The target is a HEAT repeat protein from Gimesia panareensis.

Target sequence: MVGVRKTERERMESDEKQVRQAIEYLLGIDKTEHWPATDPPIPMSPEDYGVVSAMSLGKMNVPTAESMAALIYGAIHFDDPYVKIACSEAISDINLKLAKSIFYLQTMDTDSDVRERAFELLWNSDTADLGLARSVRDRLLHDPDEFVRSTASRYIDP

Starting minibinder: MTEYEKSIAEIPYDFMKDLVKEAELDQSVFDLVEYQKNDPDATVEDAFGLLDYVADEVIEKIK

Predicted starting complex, target first:
């Protein structure tokens, strides 16, 4: 019993530190490259670290107000489109209903890669009623970006 | 505002109420969320703006 408590306490403390590091990175509190300290042949870029940070928060089974706030902030404000989407995907692992709202918001993002991917996520998440996803598709068929229009045209009513 | 957009706006309001309680934010923030939820002129964009604001309030508490 004592050994199990020590091991579980040590795991909880490591998980807590990882969660805090991910939160601080997504919030832009520390944007330096010293965070992605890895030893692979392929270095981890700031964008890759942002994606890993979002995934780490989405994999934790105990969502906190702070972790959700960081994911929401990243989904709205992060400067890299792949990190923005990683944040909303992480939200979908915790709260699918909220994630659908965030996907909808992201279909109006200034970045066309965000609009395109968020639409696909919205379409694939709206299993009970495609009405919202159809409304967004109809708008994106007239998107200023050629690739967003092309992607929207591929989603046909079942 | 379409019926779909109304439903999308309601989800952030429900989440914001839970977030305010969990983070123990000031009652005035909760009252703002309730006030805006009941404002017939509030748009979907207003709901997301408030969500962003509430998230910022949580972040400020951890600093």
């Amino acid at each position: 019993m004592v050994g199990v408590r020590k091991t579980e306490r040590e795991r909880m403390e490591s998980d807590e530190k990882q969660v805090r590091q991910a939160i601080e990175y997504l919030l832009g509190i520390d944007k330096t490259e010293h965070w992605p300290a890895t030893d692979p042949p392929i270095p981890m870029s700031p964008e890759d670290y942002g994606v890993v940070s979002a995934m780490s928060l989405g994999k934790m089974n105990v969502p906190t107000a702070e972790s959700m706030a960081a994911l929401i902030y990243g989904a709205i404000h992060f400067d890299d489109p792949y990190v923005k989407i990683a944040c909303s995907e992480a939200i979908s692992d915790i709260n699918l209903k909220l994630a659908k709202s965030i996907f909808y918001l992201q279909t109006m993002d200034t970045d066309s890669d965000v609009r395109e991917r968020a639409f696909e996520l919205l379409w694939n998440s709206d299993t009970a009623d495609l009405g919202l996803a159809r409304s967004v598709r109809d708008r994106l068929l007239h998107d200023p970006d050629e690739f967003v229009r092309s992607t929207a045209s591929r989603y046909i009513d079942p | 505002m379409t019926e779909y957009e109304k439903s999308i706006a309601e989800i952030p309001y429900d989440f914001m109420k839970d977030l305010v309680k969990e983070a123990e934010l000031d009652q005035s923030v909760f009252d703002l969320v309730e006030y805006q939820k009941n404002d017939p002129d509030a748009t979907v964009e207003d709901a997301f703006g408030l969500l962003d604001y509430v998230a910022d309030e949580v972040i400020e508490k951890i600093k």

Every structure and binding outcome here is a computed prediction, with no affinity measurement behind it.

## Trial 1: I8V/F15L

Both swaps shrink side chains in binder helix 1. Ile8 lies against target Ser101, Tyr104 and Leu132, with a backbone hydrogen bond to Ser101, while Phe15 meets target Met68, Ile72 and Leu98.

The variant is predicted to bind far worse, so the starting design remains the incumbent, the best so far. The binder docks differently, with Val8 grazing target Ala65, Glu66 and Ala69, and Leu15 against target Ile72, Ile76 and Ile102. Losing the aromatic ring may remove a hydrophobic anchor, though the paired swaps cannot be separated here.

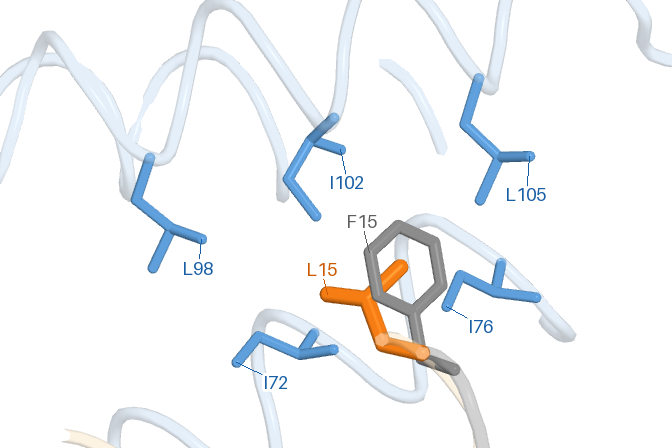
F15L near target Ile72, Ile76 and Ile102, with the old binder laid onto the new pose (old side chain gray, new orange, target residues blue). The close-ups each come from a single predicted structure, whose polar contacts are dashed; the text follows the consensus of the predictions, so the two can differ.

## Trial 2: E22W/I59M

Binder Glu22, in helix 1, hydrogen-bonds to the backbone of target Ala65. Ile59, in helix 3, rests on target Leu27 and Tyr73.

The modelled interaction gets much weaker. The binder shifts, and neither new residue keeps a steady contact. Tryptophan cannot accept a hydrogen bond as glutamate does, and flexible methionine may fit less snugly than isoleucine.

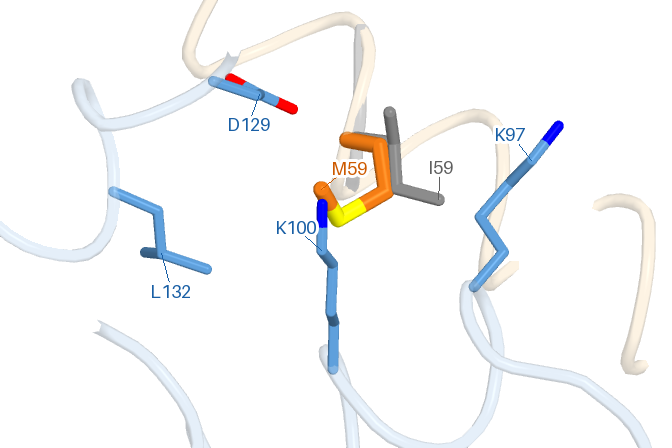
I59M, with the old binder laid onto the new pose and target Lys97, Lys100, Asp129 and Leu132 drawn.

## Trial 3: I8V/I59V

Two binder isoleucines each lose a carbon: Ile8, facing target Ser101, Tyr104 and Leu132, and Ile59, facing target Leu27 and Tyr73.

The pair is predicted to strengthen binding and is carried forward. Both valines keep the old contacts, and Val59 adds target Ala69. Binder Glu5 now leans on target Tyr104, while binder Val58 leaves target Ala65 and Glu66. Valine preserves the branched, nonpolar shape and may let the helices settle more comfortably.

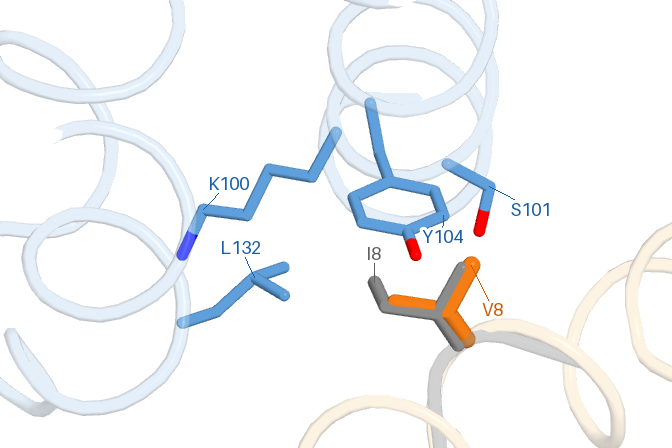
I8V beside target Ser101, Tyr104 and Leu132.

## Trial 4: L51W/D52H

In binder helix 3, Leu51 touches target Ile72. Its neighbour Asp52 meets target Ile76 and His77, hydrogen-bonding to the histidine.

Predicted binding weakens sharply, and the binder cannot be placed reliably. Tryptophan may be too bulky, and histidine may be a poorer partner than aspartate for target His77.

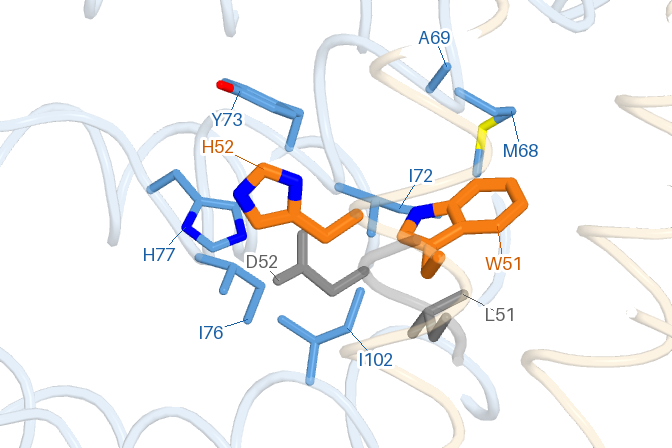
L51W/D52H with target Ile72, Ile76 and His77.

## Trial 5: P12N/I62V

Binder Pro12, in helix 1, sits against target Ser101. Ile62, at the end of helix 3, reaches target Ile23, Leu27 and Glu66.

This design is predicted to bind far worse than the incumbent. Asn12 hydrogen-bonds to target Ser101, but binder Val8 loses its backbone bond to that serine, and Val62 retains only target Glu66. The new polar contact probably fails to repay the lost packing.

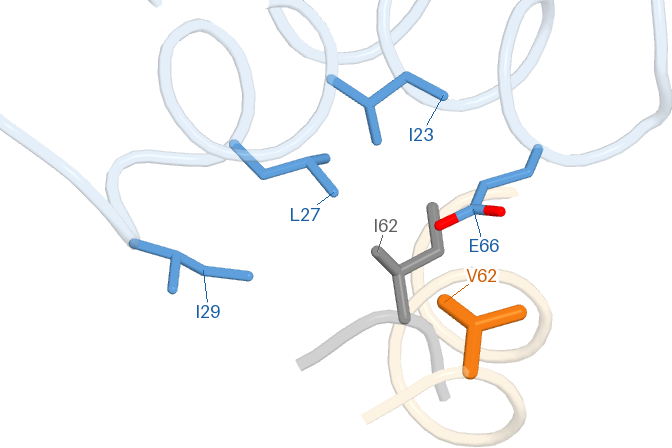
I62V with target Ile23, Leu27 and Glu66.

## Trial 6: Y4L/A23K

At opposite ends of binder helix 1, Tyr4 covers target Asp129, Gly131 and Leu132, and Ala23 just brushes target Ala65.

The swaps are predicted to weaken binding greatly, even though Lys23 forms a salt bridge with target Glu66. Leu4 misses target Asp129, and other binder residues lose packing against target Thr64, Ile76 and Tyr104. Salt bridges exposed to water often contribute little, so this one may not offset those losses.

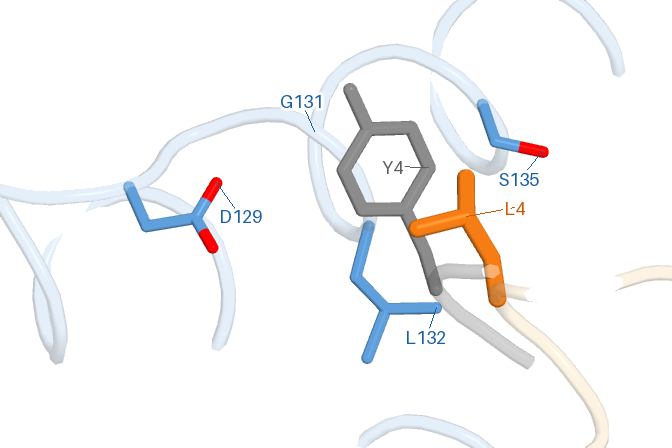
Y4L near target Asp129, Gly131 and Leu132.

## Trial 7: A55V/K63R

Binder Ala55, in helix 3, faces target Ala69 and Ile72. The binder's terminal Lys63 lies on target Ile29.

The modelled interaction gets stronger, and this variant becomes the incumbent. Val55 keeps alanine's partners and also reaches target Tyr73, whereas Arg63 only skims target Ile29. Better filling of a hydrophobic space by valine is a plausible reason, although neither swap is tested alone.

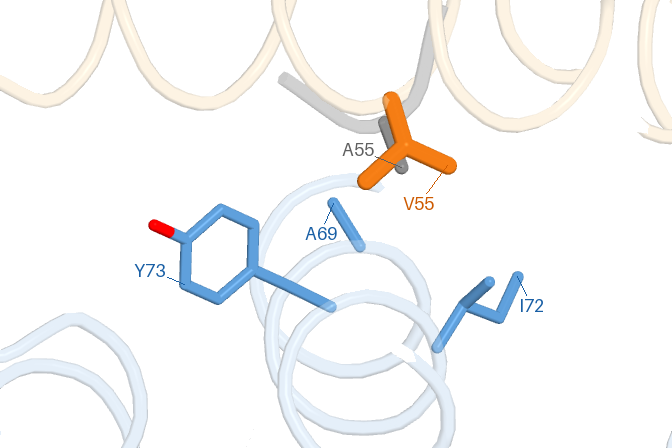
A55V among target Ala69, Ile72 and Tyr73.

## Trial 8: E5K/V44T

Two binder residues near target Tyr104 change. Glu5, in helix 1, rests against it and forms a hydrogen bond, while Val44, in helix 3, hardly reaches it.

The variant is predicted to bind much worse. It docks in another arrangement, with Lys5 glancing off target Ile29 and Thr44 off target Ala65. A lysine side chain cannot accept a hydrogen bond from tyrosine, which may help explain the move.

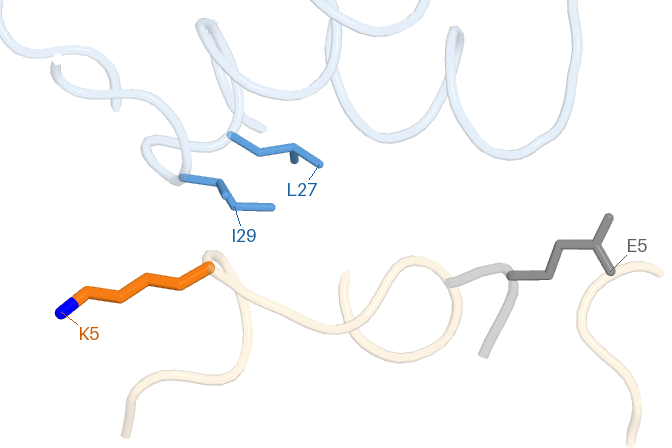
E5K near target Leu27 and Ile29, with the old binder laid onto the new pose.

## Trial 9: F48V/I62A

In binder helix 3, Phe48 spans target Ser101, Tyr104 and Leu105, and Ile62 contacts target Leu27 and Glu66.

Trimming both is predicted to weaken binding severely. No dependable complex emerges, presumably because hydrophobic surface disappears at two widely separated points along the helix.

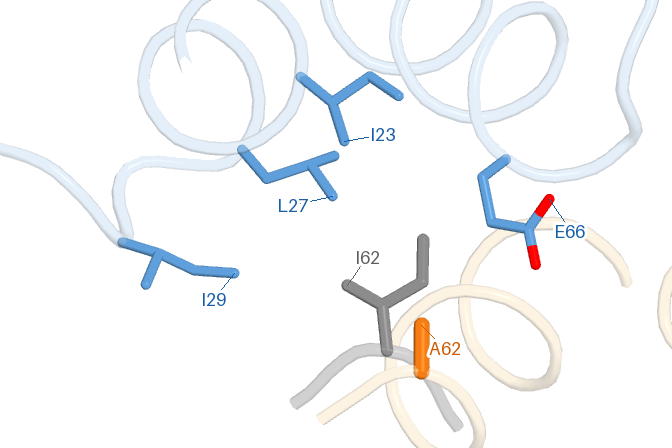
I62A laid onto the earlier design's pose, near target Ile23, Leu27 and Glu66.

## Trial 10: F48T/V55L

Binder Phe48, over target Ser101, Tyr104 and Leu105, now becomes threonine. Binder Val55, among target Ala69, Ile72 and Tyr73, becomes leucine.

The modelled interaction gets far weaker, and the binder's position is uncertain. Small, polar threonine is probably a poor substitute for the ring, and leucine may overfill valine's space.

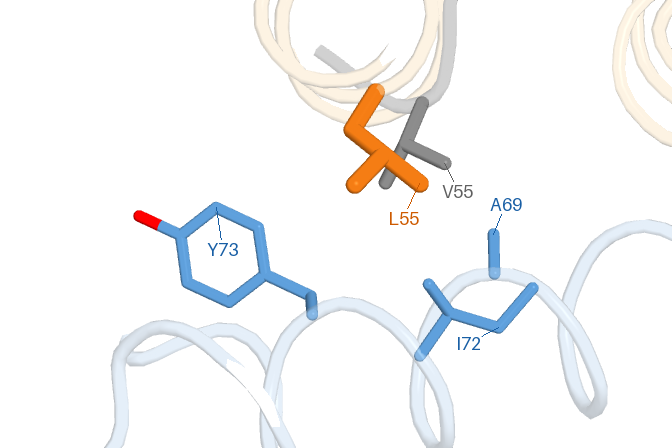
V55L with target Ala69, Ile72 and Tyr73.

## Trial 11: V55D/V59L

These binder valines lie a helical turn apart, Val55 touching target Ala69, Ile72 and Tyr73, and Val59 touching target Leu27 and Tyr73.

Much worse binding is predicted, with no trustworthy set of contacts. The cost of burying aspartate's charge among nonpolar groups is a likely cause, though leucine's different shape could contribute.

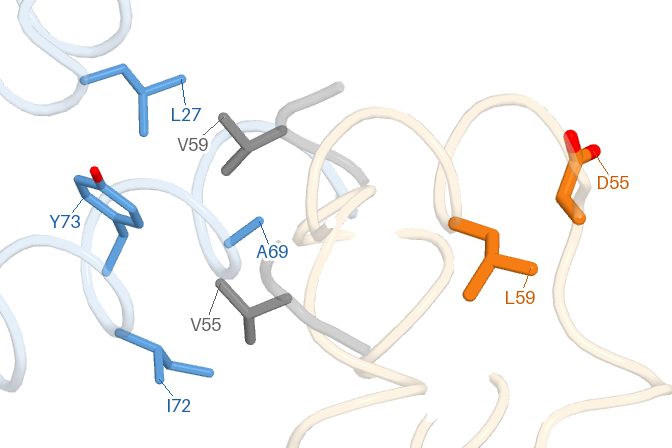
V55D/V59L laid onto the earlier design's pose, with target Leu27, Ala69, Ile72 and Tyr73.

## Trial 12: V8I/D56Q

Binder Val8, against target Ser101, Tyr104 and Leu132, returns to isoleucine. Binder Asp56, in helix 3, makes only marginal contact with target Tyr73 and His77.

Predicted binding is essentially unchanged, and the incumbent stays. Gln56 lies along target Tyr73 and hydrogen-bonds to His77, while Ile8 keeps its backbone bond to target Ser101 but loses packing there. The changes may cancel, or each may matter little.

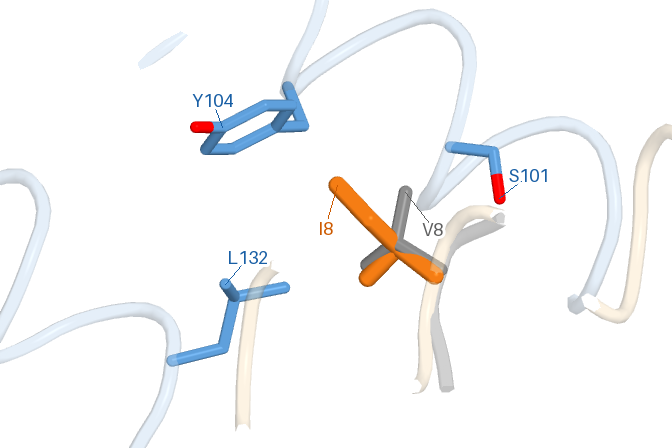
V8I beside target Ser101, Tyr104 and Leu132.

## Trial 13: E5D/L51E

One swap shortens binder Glu5, the hydrogen-bond partner of target Tyr104. The other puts a charge in place of binder Leu51, which meets target Ile72.

Together they are predicted to weaken binding drastically, leaving the docking unresolved. Glutamate probably suits the nonpolar isoleucine poorly, and aspartate may fall short of the tyrosine.

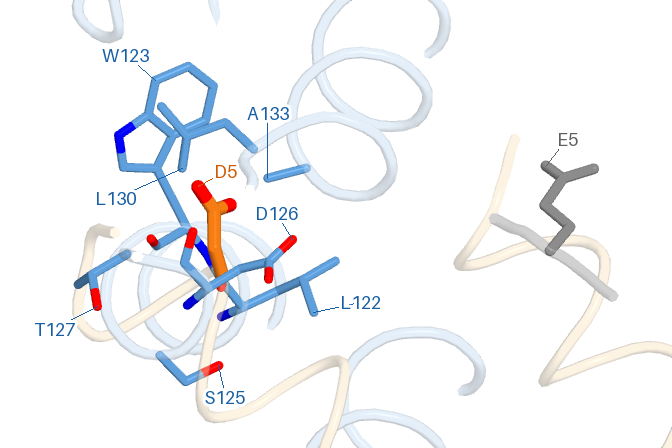
E5D laid onto the earlier design's pose, with target Leu122, Trp123 and Leu130 among the residues drawn.

## Trial 14: I11V/V59I

Binder Ile11, in helix 1, contacts target Lys97 and Leu98. Binder Val59, on target Leu27 and Tyr73, reverts to isoleucine.

The modelled interaction holds about level, so neither swap is kept. Both new residues retain the same partners, suggesting that these sites tolerate either branched side chain in this background.

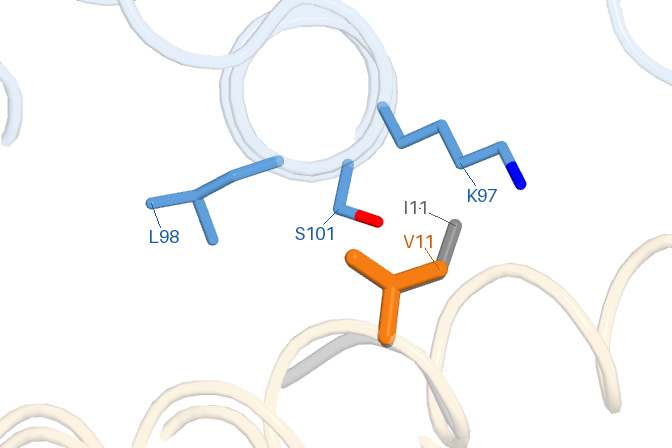
I11V near target Lys97, Leu98 and Ser101.

## Trial 15: Y4P/I11T

In binder helix 1, Tyr4 rests on target Gly131 and Leu132, and Ile11 on target Lys97 and Leu98.

The design is predicted to bind far worse. Yet Pro4 and Thr11 touch the same target residues as their predecessors, so the contacts do not explain the result.

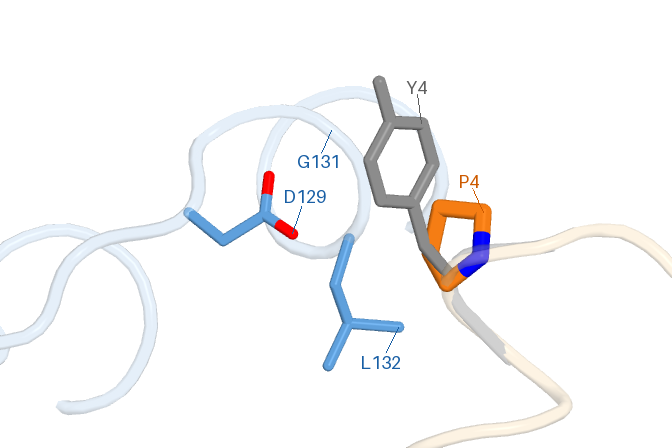
Y4P with target Asp129, Gly131 and Leu132.

## Trial 16: F15W/R63A

Binder Phe15 nestles among target Met68, Ile72 and Leu98, while the terminal Arg63 lightly touches target Ile29.

The modelled interaction becomes much weaker, and no bound arrangement is convincing. Tryptophan may be too large for a site that accommodates phenylalanine, although an effect of removing arginine cannot be excluded.

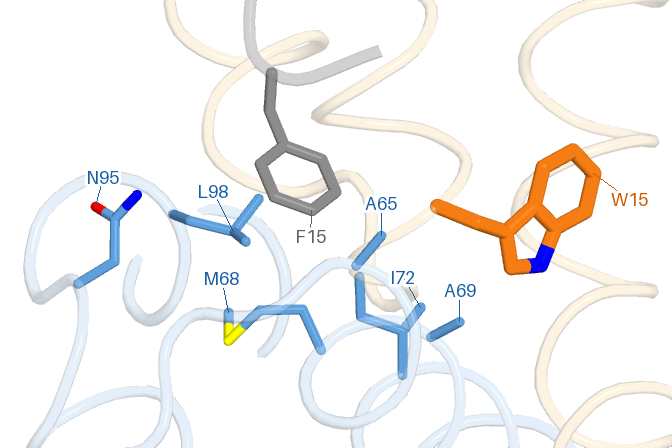
F15W laid onto the earlier design's pose, among target Met68, Ile72 and Leu98.

## Trial 17: L19P/V55Y

Binder Leu19, within helix 1, touches target Ala65. In helix 3, Val55 meets target Ala69, Ile72 and Tyr73.

These swaps are predicted to weaken binding greatly, and the new contacts cannot be assigned with confidence. Proline lacks the backbone hydrogen-bond donor that a helix uses and may distort this stretch, while tyrosine may crowd valine's site.

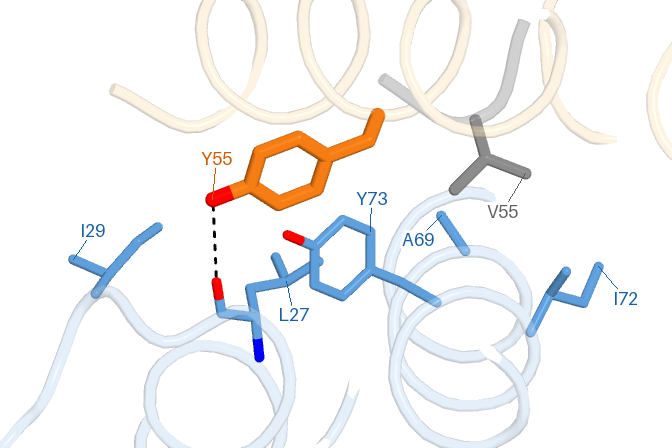
V55Y with target Ala69, Ile72 and Tyr73.

## Trial 18: I11T/P12L

Adjacent residues change in binder helix 1: Ile11, against target Lys97 and Leu98, and Pro12, against target Ser101.

The variant is predicted to bind better and becomes the incumbent. Thr11 keeps only target Lys97, Leu12 stays on target Ser101, and binder Val8 loses its backbone bond to that serine. The contacts offer no explanation for the gain. Replacing proline with helix-favoring leucine may steady the helix, but that swap is not isolated.

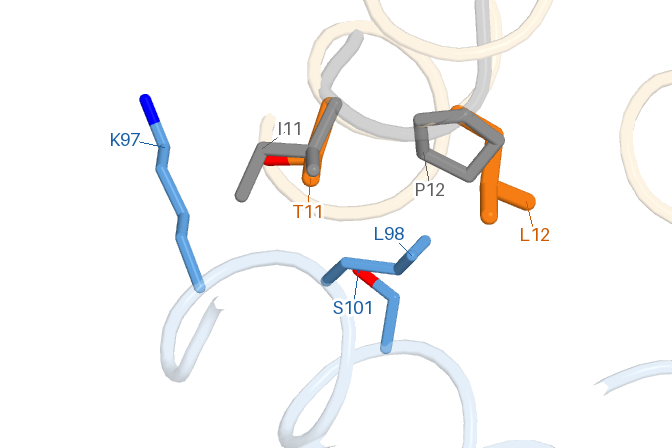
I11T/P12L beside target Lys97, Leu98 and Ser101.

## Trial 19: Y4P/T11E

Binder Tyr4, on target Gly131 and Leu132, becomes proline. Binder Thr11, on target Lys97, becomes glutamate.

Predicted binding stays about the same, and the incumbent is retained. Both residues keep their contacts, with no salt bridge seen between Glu11 and target Lys97. Since Y4P accompanies a large predicted loss in trial 15, its effect may depend on binder positions 11 and 12.

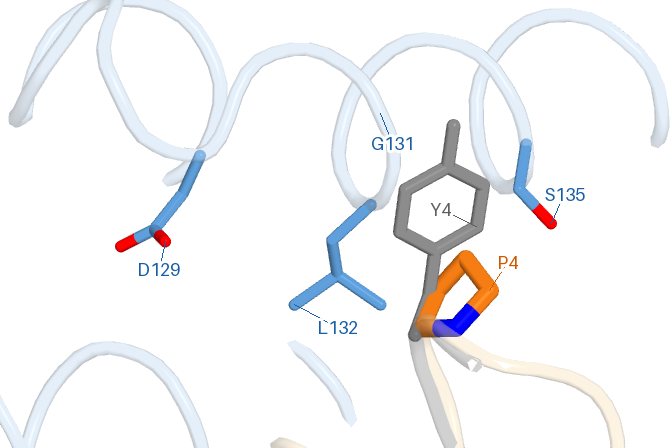
Y4P near target Gly131, Leu132 and Ser135.

## What this target wants from a binder

The best design comes from trial 18. It carries I8V/I11T/P12L/A55V/I59V/K63R and is predicted to bind far better than the start, with a confidently modelled interface.

Final sequence: MTEYEKSVAETLYDFMKDLVKEAELDQSVFDLVEYQKNDPDATVEDAFGLLDYVVDEVVEKIR

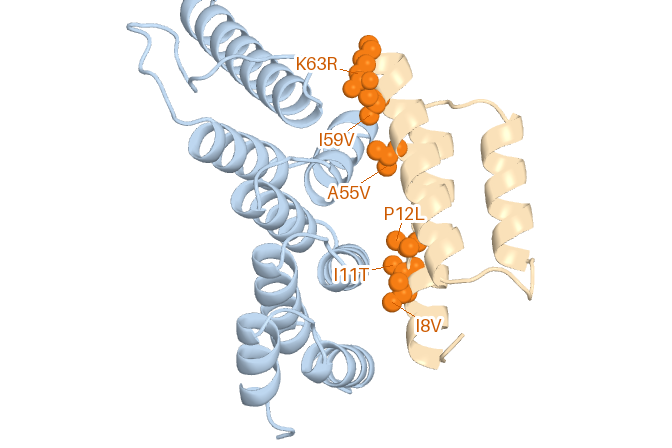
The whole final complex, with the target pale blue, the binder pale orange and side chains that differ from the start as orange spheres.

The predictions favor a largely hydrophobic face built from binder helices 1 and 3, though paired swaps make each position's preference an inference. Phenylalanine suits position 15, against target Met68, Ile72 and Leu98, and position 48, against target Ser101, Tyr104 and Leu105. Leucine suits position 51, on target Ile72, and position 19, on target Ala65. Compact valine fits position 55, among target Ala69, Ile72 and Tyr73. Positions 8 and 59 take valine or isoleucine, and position 62 appears to prefer isoleucine.

Around this core, binder Glu5, Glu22 and Asp52 hydrogen-bond to target Tyr104, the Ala65 backbone and His77, respectively. In the final model, binder Arg63 also bonds to the backbone of target Leu27. Leucine at binder position 12 is favored alongside threonine at 11, a position that accepts varied side chains, while tyrosine is the safer choice at 4.

The predictions argue against resizing either phenylalanine, putting charged or bulky residues at 51 or 55, shortening Ile62, introducing proline at 19, or replacing the acidic hydrogen-bond partners. They also give little reason to trade existing packing for a new hydrogen bond or salt bridge.